# Mutating a minibinder against a YbaB/EbfC family protein

## The starting interface

The starting design was a helical, 88-residue minibinder directed at a YbaB/EbfC family nucleoid-associated protein from Pseudonocardiaceae.

Target: MEVAVYGSAGLPGEVAEQERMARAFKRVQEKLVDIEVTEESADGLIAATVGARGELRALDLDPRIYRTQDATALADDILATVRKAADTAGRRAYDTAAEVLPPHATYEDTDVAFDPVLHRLGARTRRR

Starting binder: MSELEEIKERLEKLKSEKNATKSFTSILITLKYFLSIPENEEELEKIREIHELAHEIYEKIITKENKNEKFRASAEELIEAIDKALSQ

Predicted complex (target, then binder):
């Protein structure tokens, strides 16, 4: 059996800890990928479906929305519905991530938009 | 761009964020995640050093009053440590 390359990663306790944490993040990542939340507007004419990061995946509009004469009100209702779904998804994402959270973490003090398990996709949204 | 450079960018933004606790916690989780993925040994040692410092800072501040102000103030220490690690 070959000794681990450079550094201290080959120490038995450190390797076991790394593997345990990798499995924890993998479980969290798999569960986060499965999060899909659908919320409706108050009148039920708008339904928004989002994933774990609040990303919009589907928007369903009842044909009766074409009867409105107030495009601004419609747009506001769509935005409110999407935000409602994103909030619900954010709470589920927080609960899903519980096993990798540091001590004393709370939903309010944790960035539900963080993406440590999906960082491959996060690079395209990072800004300076 | 390396993982530590991404953390540095988030720390720079953290210095002016109202909810710095939220951002610092996310950074800590991200560092922990980076330690869980395969990387070359030299890079892992740098990330481990930064994570240990960040964790020490977190534990000293998280249960105290004025957490947000304290986390904002702590960003520079962590940024300096990252700069040293990247220069070597």
């Amino acid at each position: 059996m070959e000794v681990a390359v450079y550094g201290s990663a080959g120490l038995p306790g450190e390797v076991a800890e790394q593997e345990r944490m990798a499995r924890a993040f993998k479980r969290v990542q798999e569960k986060l990928v499965d999060i899909e939340v659908t919320e409706e507007s108050a009148d039920g004419l708008i339904a928004a479906t989002v994933g774990a990061r609040g990303e919009l995946r589907a928007l369903d509009l009842d044909p009766r929305i074409y009867r409105t004469q107030d495009a601004t009100a419609l747009a506001d209702d769509i935005l409110a519905t999407v935000r409602k779904a994103a909030d619900t998804a954010g709470r589920r994402a927080y609960d899903t991530a519980a096993e990798v959270l540091p001590p004393h973490a709370t939903y309010e003090d944790t960035d539900v938009a963080f993406d440590p398990v999906l960082h491959r996709l996060g690079a395209r949204t990072r800004r300076r | 761009m390396s993982e530590l450079e991404e953390i540095k960018e988030r720390l720079e933004k953290l210095k002016s964020e109202k909810n710095a606790t939220k951002s610092f916690t996310s950074i800590l989780i991200t560092l922990k995640y980076f330690l869980s993925i395969p990387e070359n040994e030299e890079e892992l040692e740098k990330i481990r050093e930064i994570h240990e410092l960040a964790h020490e800072i977190y534990e000293k501040i998280i249960t105290k009053e004025n957490k947000n102000e304290k986390f904002r103030a702590s960003a520079e220490e962590l940024i300096e440590a990252i700069d040293k690690a990247l220069s070597q």

Binder helix 2 lay across target Met21, Phe25, Pro102 and Val117 and reached the acidic loop around target Asp109. Helix 3 met target Pro102 to His104, and helix 4 contributed a salt bridge to target Asp109. All structures and binding changes were predicted computationally, with no laboratory measurement. Each step mutated the incumbent, the best binder so far.

## Helix 2 and its neighbours

Step 1 introduced Pro38Ala/Leu44Phe. Pro38, in the loop after helix 2, had no stable contact, and Leu44 only grazed target Gln18. With these mutations, predicted binding appeared enhanced, and the variant became the incumbent. The pose shifted: the Ala38 backbone hydrogen-bonded to target Gln18, Ser26 bonded to target Asp115, and Ile29 gained target Leu101 and Leu118. Phe44 made only marginal contacts. Removing proline frees a backbone NH and may have let the binder reseat, although neither mutation was tested alone.

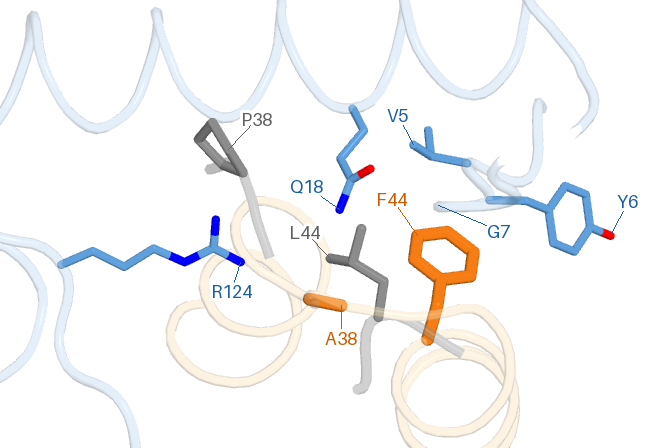
Pro38Ala/Leu44Phe near target Val5, Tyr6 and Gln18, with old side chains gray, new ones orange and target residues blue. These views use one predicted model apiece and draw its polar contacts as dashes; the text follows the consensus of the predictions, so the two can differ.

Step 2 tested Ile29Ser/Lys32Ile/Glu41Gln/Arg48Gln. Ile29 sat among target Phe25, Leu101, Pro102 and Leu118, and Lys32 lay against target Met21 and Phe25. The other two made little or no contact. The predicted binding was far weaker than the incumbent's. No reliable pose emerged, so the cause was uncertain, but a small polar serine would fill that hydrophobic site poorly.

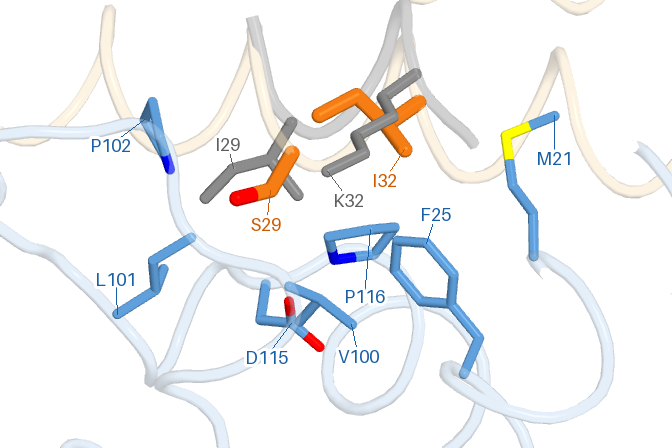
Ile29Ser/Lys32Ile with target Met21, Phe25, Leu101 and Pro102.

Step 3, Glu56Lys/Glu80Lys, reversed two charges on helices 3 and 4, neither in steady contact with the target. Relative to the incumbent, the modelled interaction was neither stronger nor weaker. Both lysines also stayed clear of the interface.

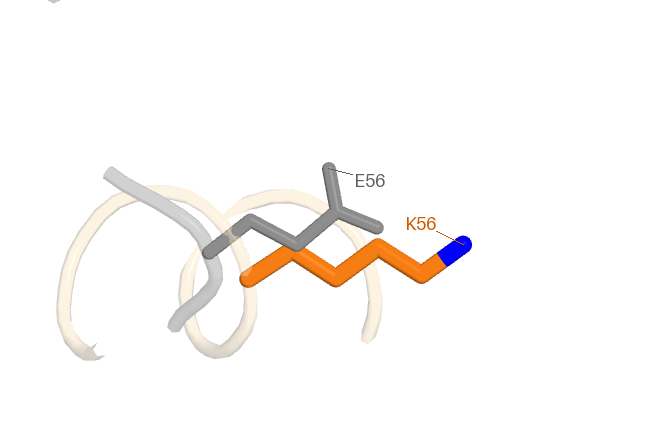
Glu56Lys, with no target residue close enough to draw.

Step 4, Tyr33Ile/Ile37Gly, replaced a ring touching target Phe25 and Val117 and a side chain brushing target Gln18. In their presence, predicted binding appeared diminished. Ile33 kept both partners and added target Leu121, but Ile29 lost target Leu101 and Leu118. Losing the ring may have altered the packing, or glycine may have loosened the end of helix 2.

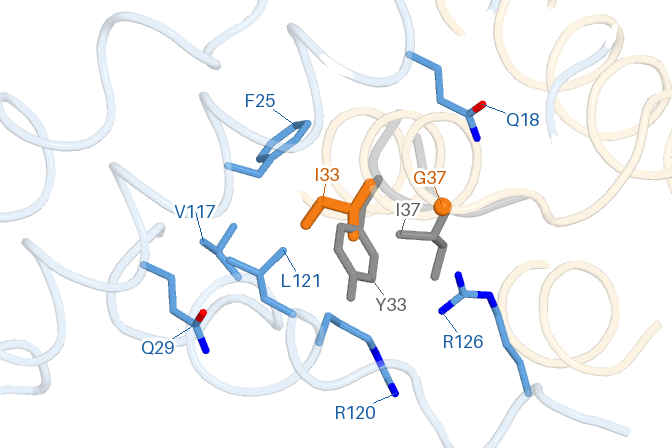
Tyr33Ile/Ile37Gly with target Gln18, Phe25, Val117 and Leu121.

Step 5 combined Thr25Ile/Glu39Lys/Glu41Pro/Glu45Arg. Thr25 touched target Pro102, while the glutamates made at most glancing contacts. The computed binding improved, and this variant became the incumbent. Ile25 reached target Pro102, Ala105, Asp109 and Thr110, and Arg45 formed a salt bridge with target Glu14. Fuller nonpolar packing and less negative charge facing an acidic target were both plausible contributors.

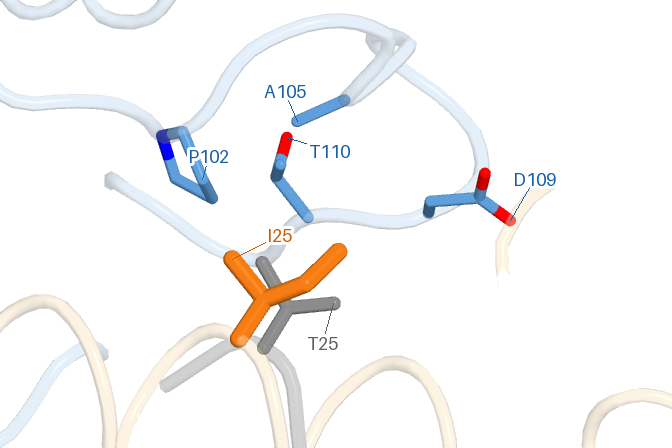
Thr25Ile with target Pro102, Ala105, Asp109 and Thr110.

Step 6 tested Ile29Thr/Leu35Ile. Ile29 contacted target Phe25, Leu101 and Leu118, while Leu35 touched target Met21 and bonded through its backbone to target Gln18. The mutations left the predicted interaction about as strong as before. Ile35 preserved both contacts, whereas Thr29 kept only target Phe25. Threonine's branched shape and methyl group may have sufficed.

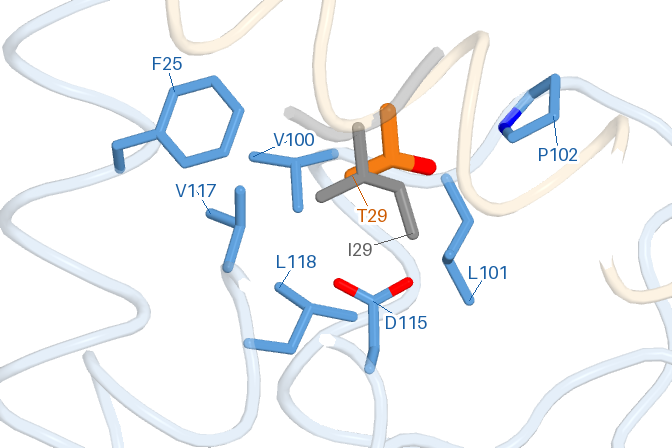
Ile29Thr with target Phe25, Leu101 and Leu118.

## The acidic patches

Step 7 introduced Phe44Leu/Arg45Glu/Ile61Asn/Ile79Leu. Phe44 rested against target Glu14 and Gln18, Arg45 paired with target Glu14, and neither isoleucine engaged the target. Predicted binding appeared unaffected. Leu44 touched target Ala9 instead and the salt bridge disappeared, suggesting that neither the ring nor the bridge was essential.

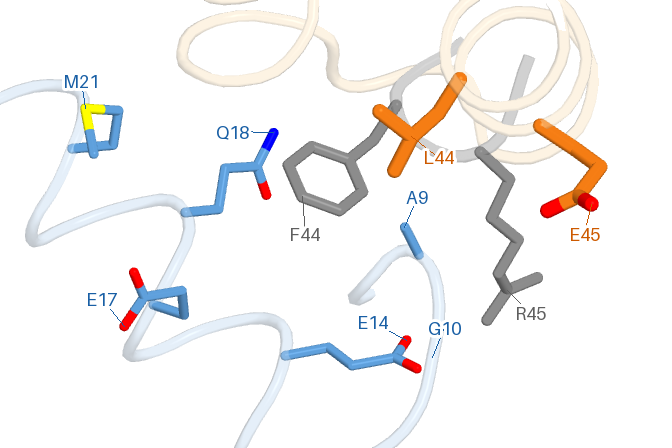
Phe44Leu/Arg45Glu with target Ala9, Glu14 and Gln18.

Step 8 tested Lys22His/Ile25Leu/Thr30Val/Arg45Gln. Lys22 touched target Thr110 and Asp111, Ile25 spanned the same loop, Thr30 met target Val117, and Arg45 bridged to target Glu14. The expected binding weakened relative to the incumbent. His22 lost target Asp111, Leu25 lost target Thr110 and Gln45 lacked the bridge, while Val30 kept its contact. Similar losses had been tolerated in steps 6 and 7, so their accumulation may have mattered.

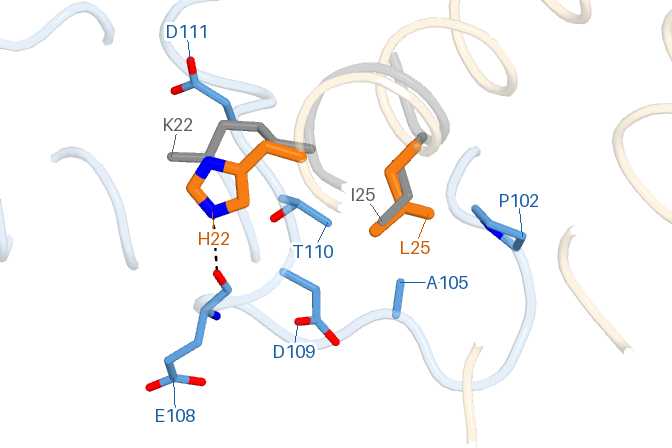
Lys22His/Ile25Leu with target Pro102, Asp109, Thr110 and Asp111.

Step 9, Thr30Glu/Arg48Lys, changed a contact with target Val117 and a second salt bridge to target Glu14. The modelled interaction became neither stronger nor weaker. Glu30 still touched target Val117, and Lys48 paired with target Glu17, apparently an even exchange of acidic partners.

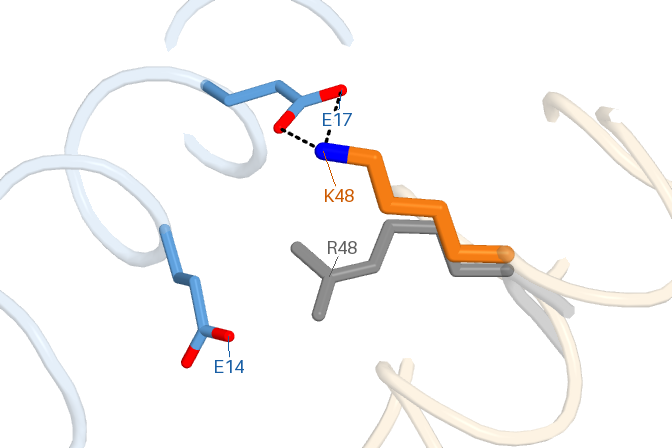
Arg48Lys with target Glu14 and Glu17.

## Around target Met21 and Phe25

Step 10 combined Thr21Ile/Leu28Met/Thr30Gly/Lys32Met. The original residues touched target Asp109, Pro102, Val117 and the Met21/Phe25 pair, respectively. With these mutations, computed binding appeared unaffected. Ile21 and Met28 kept their partners, Gly30 nearly lost contact, and Met32 added target Val100. Lys32 had probably contributed through its hydrocarbon stem, which methionine could mimic.

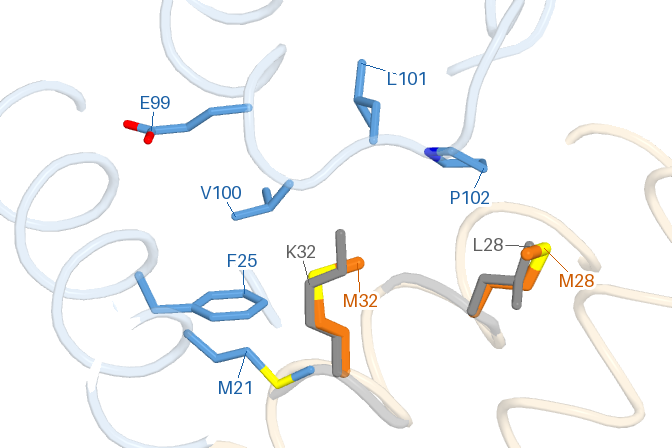
Leu28Met/Lys32Met with target Met21, Phe25, Val100 and Pro102.

Step 11, Lys32Leu/Arg48Gly, replaced the lysine against target Met21 and Phe25 and the arginine paired with target Glu14. The binding prediction was essentially unchanged. Leu32 preserved the packing, but both salt bridges to target Glu14 vanished. Such exposed ion pairs compete with water and may have added little.

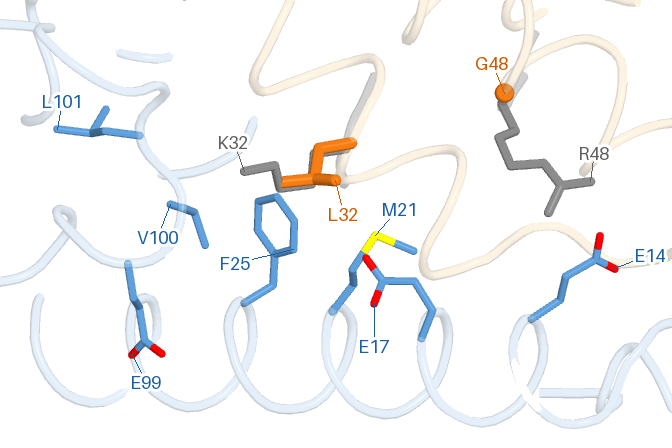
Lys32Leu/Arg48Gly with target Glu14, Met21 and Phe25.

Step 12 tested Arg10Lys/Ile29Lys/Lys32Leu/Leu35Phe. Arg10 lay off the interface, while the other three covered target Met21, Phe25, Leu101 and Leu118. The set made the predicted interaction weaker. Lys29 lost target Leu101 and paired with target Asp115, which lost its bond to Ser26. Phe35 traded target Met21 for Glu17 and Gln18. Since Leu32 had been tolerated, the likelier causes were a charge in the hydrophobic site or the bulkier Phe35.

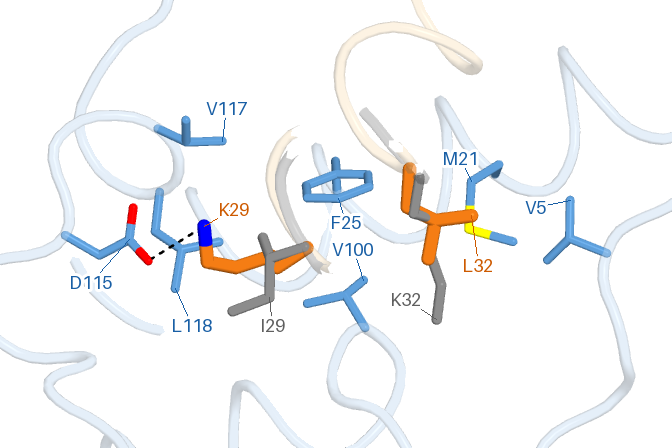
Ile29Lys/Lys32Leu with target Phe25, Asp115 and Leu118.

Step 13, Leu28Thr/Ser36Lys, altered residues touching target Pro102 and target Met21/Ala22, respectively. In their presence, modelled binding appeared unaffected. Thr28 only skimmed its partner, while Lys36 lay along target Ala22 and Phe25 and made a backbone hydrogen bond to target Gln18. Gains and losses may have balanced.

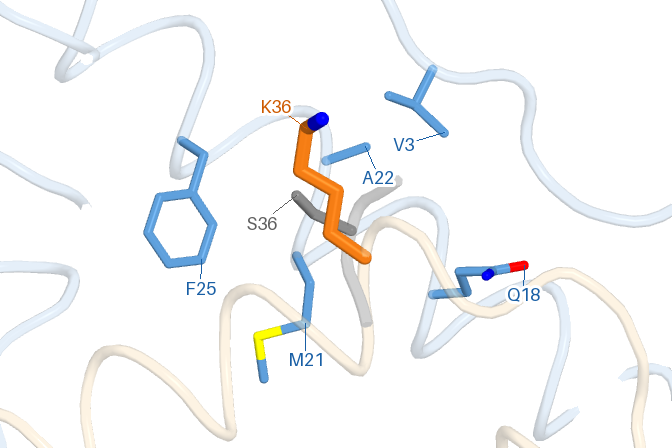
Ser36Lys with target Gln18, Ala22 and Phe25.

## Helix 2 and the flanking helix 3 contacts

Step 14 introduced Thr21Tyr/Leu35Ile/Phe44Arg/Arg45Trp. Thr21 touched target Asp109, Leu35 target Met21 and Gln18, Phe44 target Glu14 and Gln18, and Arg45 target Glu14. Predicted binding fell below the incumbent's. Yet Tyr21 hydrogen-bonded to target Asp109, Arg44 bonded to target Glu14 and Gln18, and Ile35 kept its contacts. Trp45 made only glancing ones. The contacts did not clearly explain the decline.

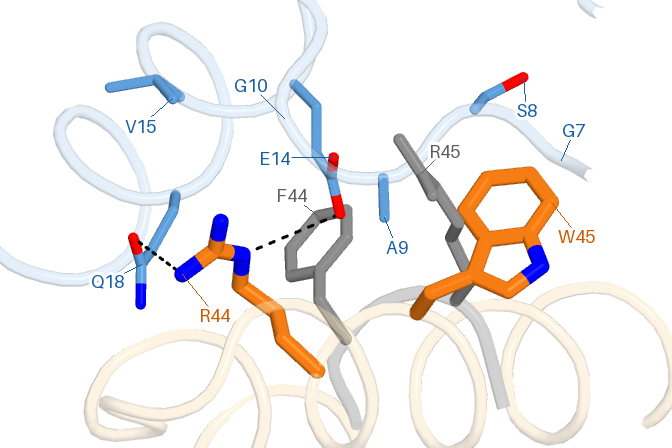
Phe44Arg/Arg45Trp with target Gly7, Glu14 and Gln18.

Step 15 tested Lys22Leu/Leu28Ile/Lys32Tyr/Tyr33Phe. Lys22 met target Thr110 and Asp111, Leu28 target Pro102, Lys32 target Met21 and Phe25, and Tyr33 target Phe25, Val117 and Leu121. The computed interaction was neither stronger nor weaker. All these contacts survived, and Tyr32 added target Val100. The lysine charges and the Tyr33 hydroxyl therefore seemed dispensable.

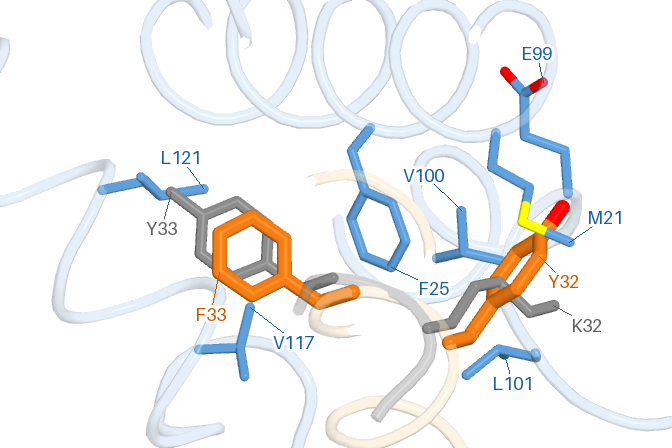
Lys32Tyr/Tyr33Phe with target Met21, Phe25, Val117 and Leu121.

Step 16 introduced Ser36Phe/Tyr58Ile. Ser36 touched target Met21 and Ala22, while Tyr58 lay against target Pro102 and Pro103 and hydrogen-bonded to the backbone of target Pro103 and Ala105. With this pair, predicted binding appeared diminished. Phe36 reached the target's N-terminus, but Ile58 retained only target Pro102. The lost hydrogen bonds offered a likely explanation, although Phe36 could also have contributed.

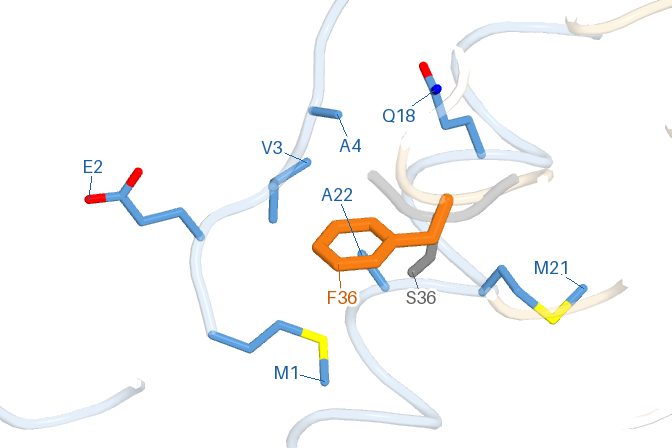
Ser36Phe with target Met1, Val3, Ala4 and Ala22.

## The resulting interface

The best design came from step 5 and carried Thr25Ile/Pro38Ala/Glu39Lys/Glu41Pro/Leu44Phe/Glu45Arg. Its interface was modelled with confidence, and its predicted binding was far better than that of the starting design.

Final binder: MSELEEIKERLEKLKSEKNATKSFISILITLKYFLSIAKNPEEFRKIREIHELAHEIYEKIITKENKNEKFRASAEELIEAIDKALSQ

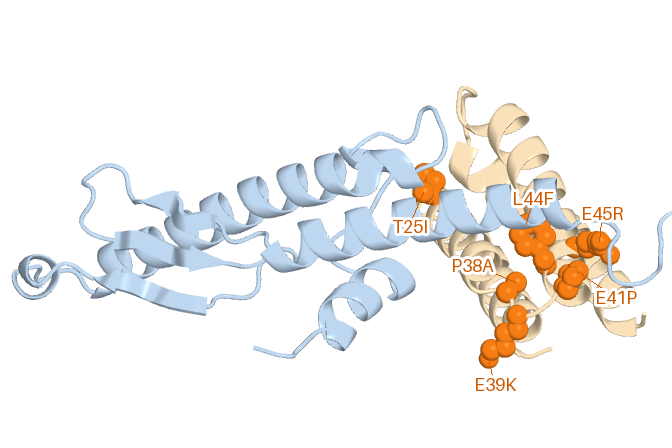
The final complex, with the target pale blue, the binder pale orange and side chains that differ from the start as orange spheres.

The predictions favored a largely nonpolar helix 2 face, although no mutation was tested in isolation. That face had isoleucine at binder position 25 against the target's Pro102 to Thr110 segment, isoleucine or threonine at 29, and an aromatic ring at 33 beside target Phe25. Position 32 accepted lysine, methionine, leucine or tyrosine, all offering hydrocarbon surface to target Met21 and Phe25. The favored design also had Tyr58 bonded to the target loop backbone and Ala38 bonded to target Gln18.

Binder positions 28, 30 and 48 were permissive, and salt bridges to target Glu14 seemed optional. The predictions argued for avoiding serine or lysine at 29, loss of the rings at 33 or 58, and glycine at 37. They also cautioned against bulky aromatics at 21, 35, 36 or 45, which appeared only in variants predicted to bind more weakly, even when they added contacts.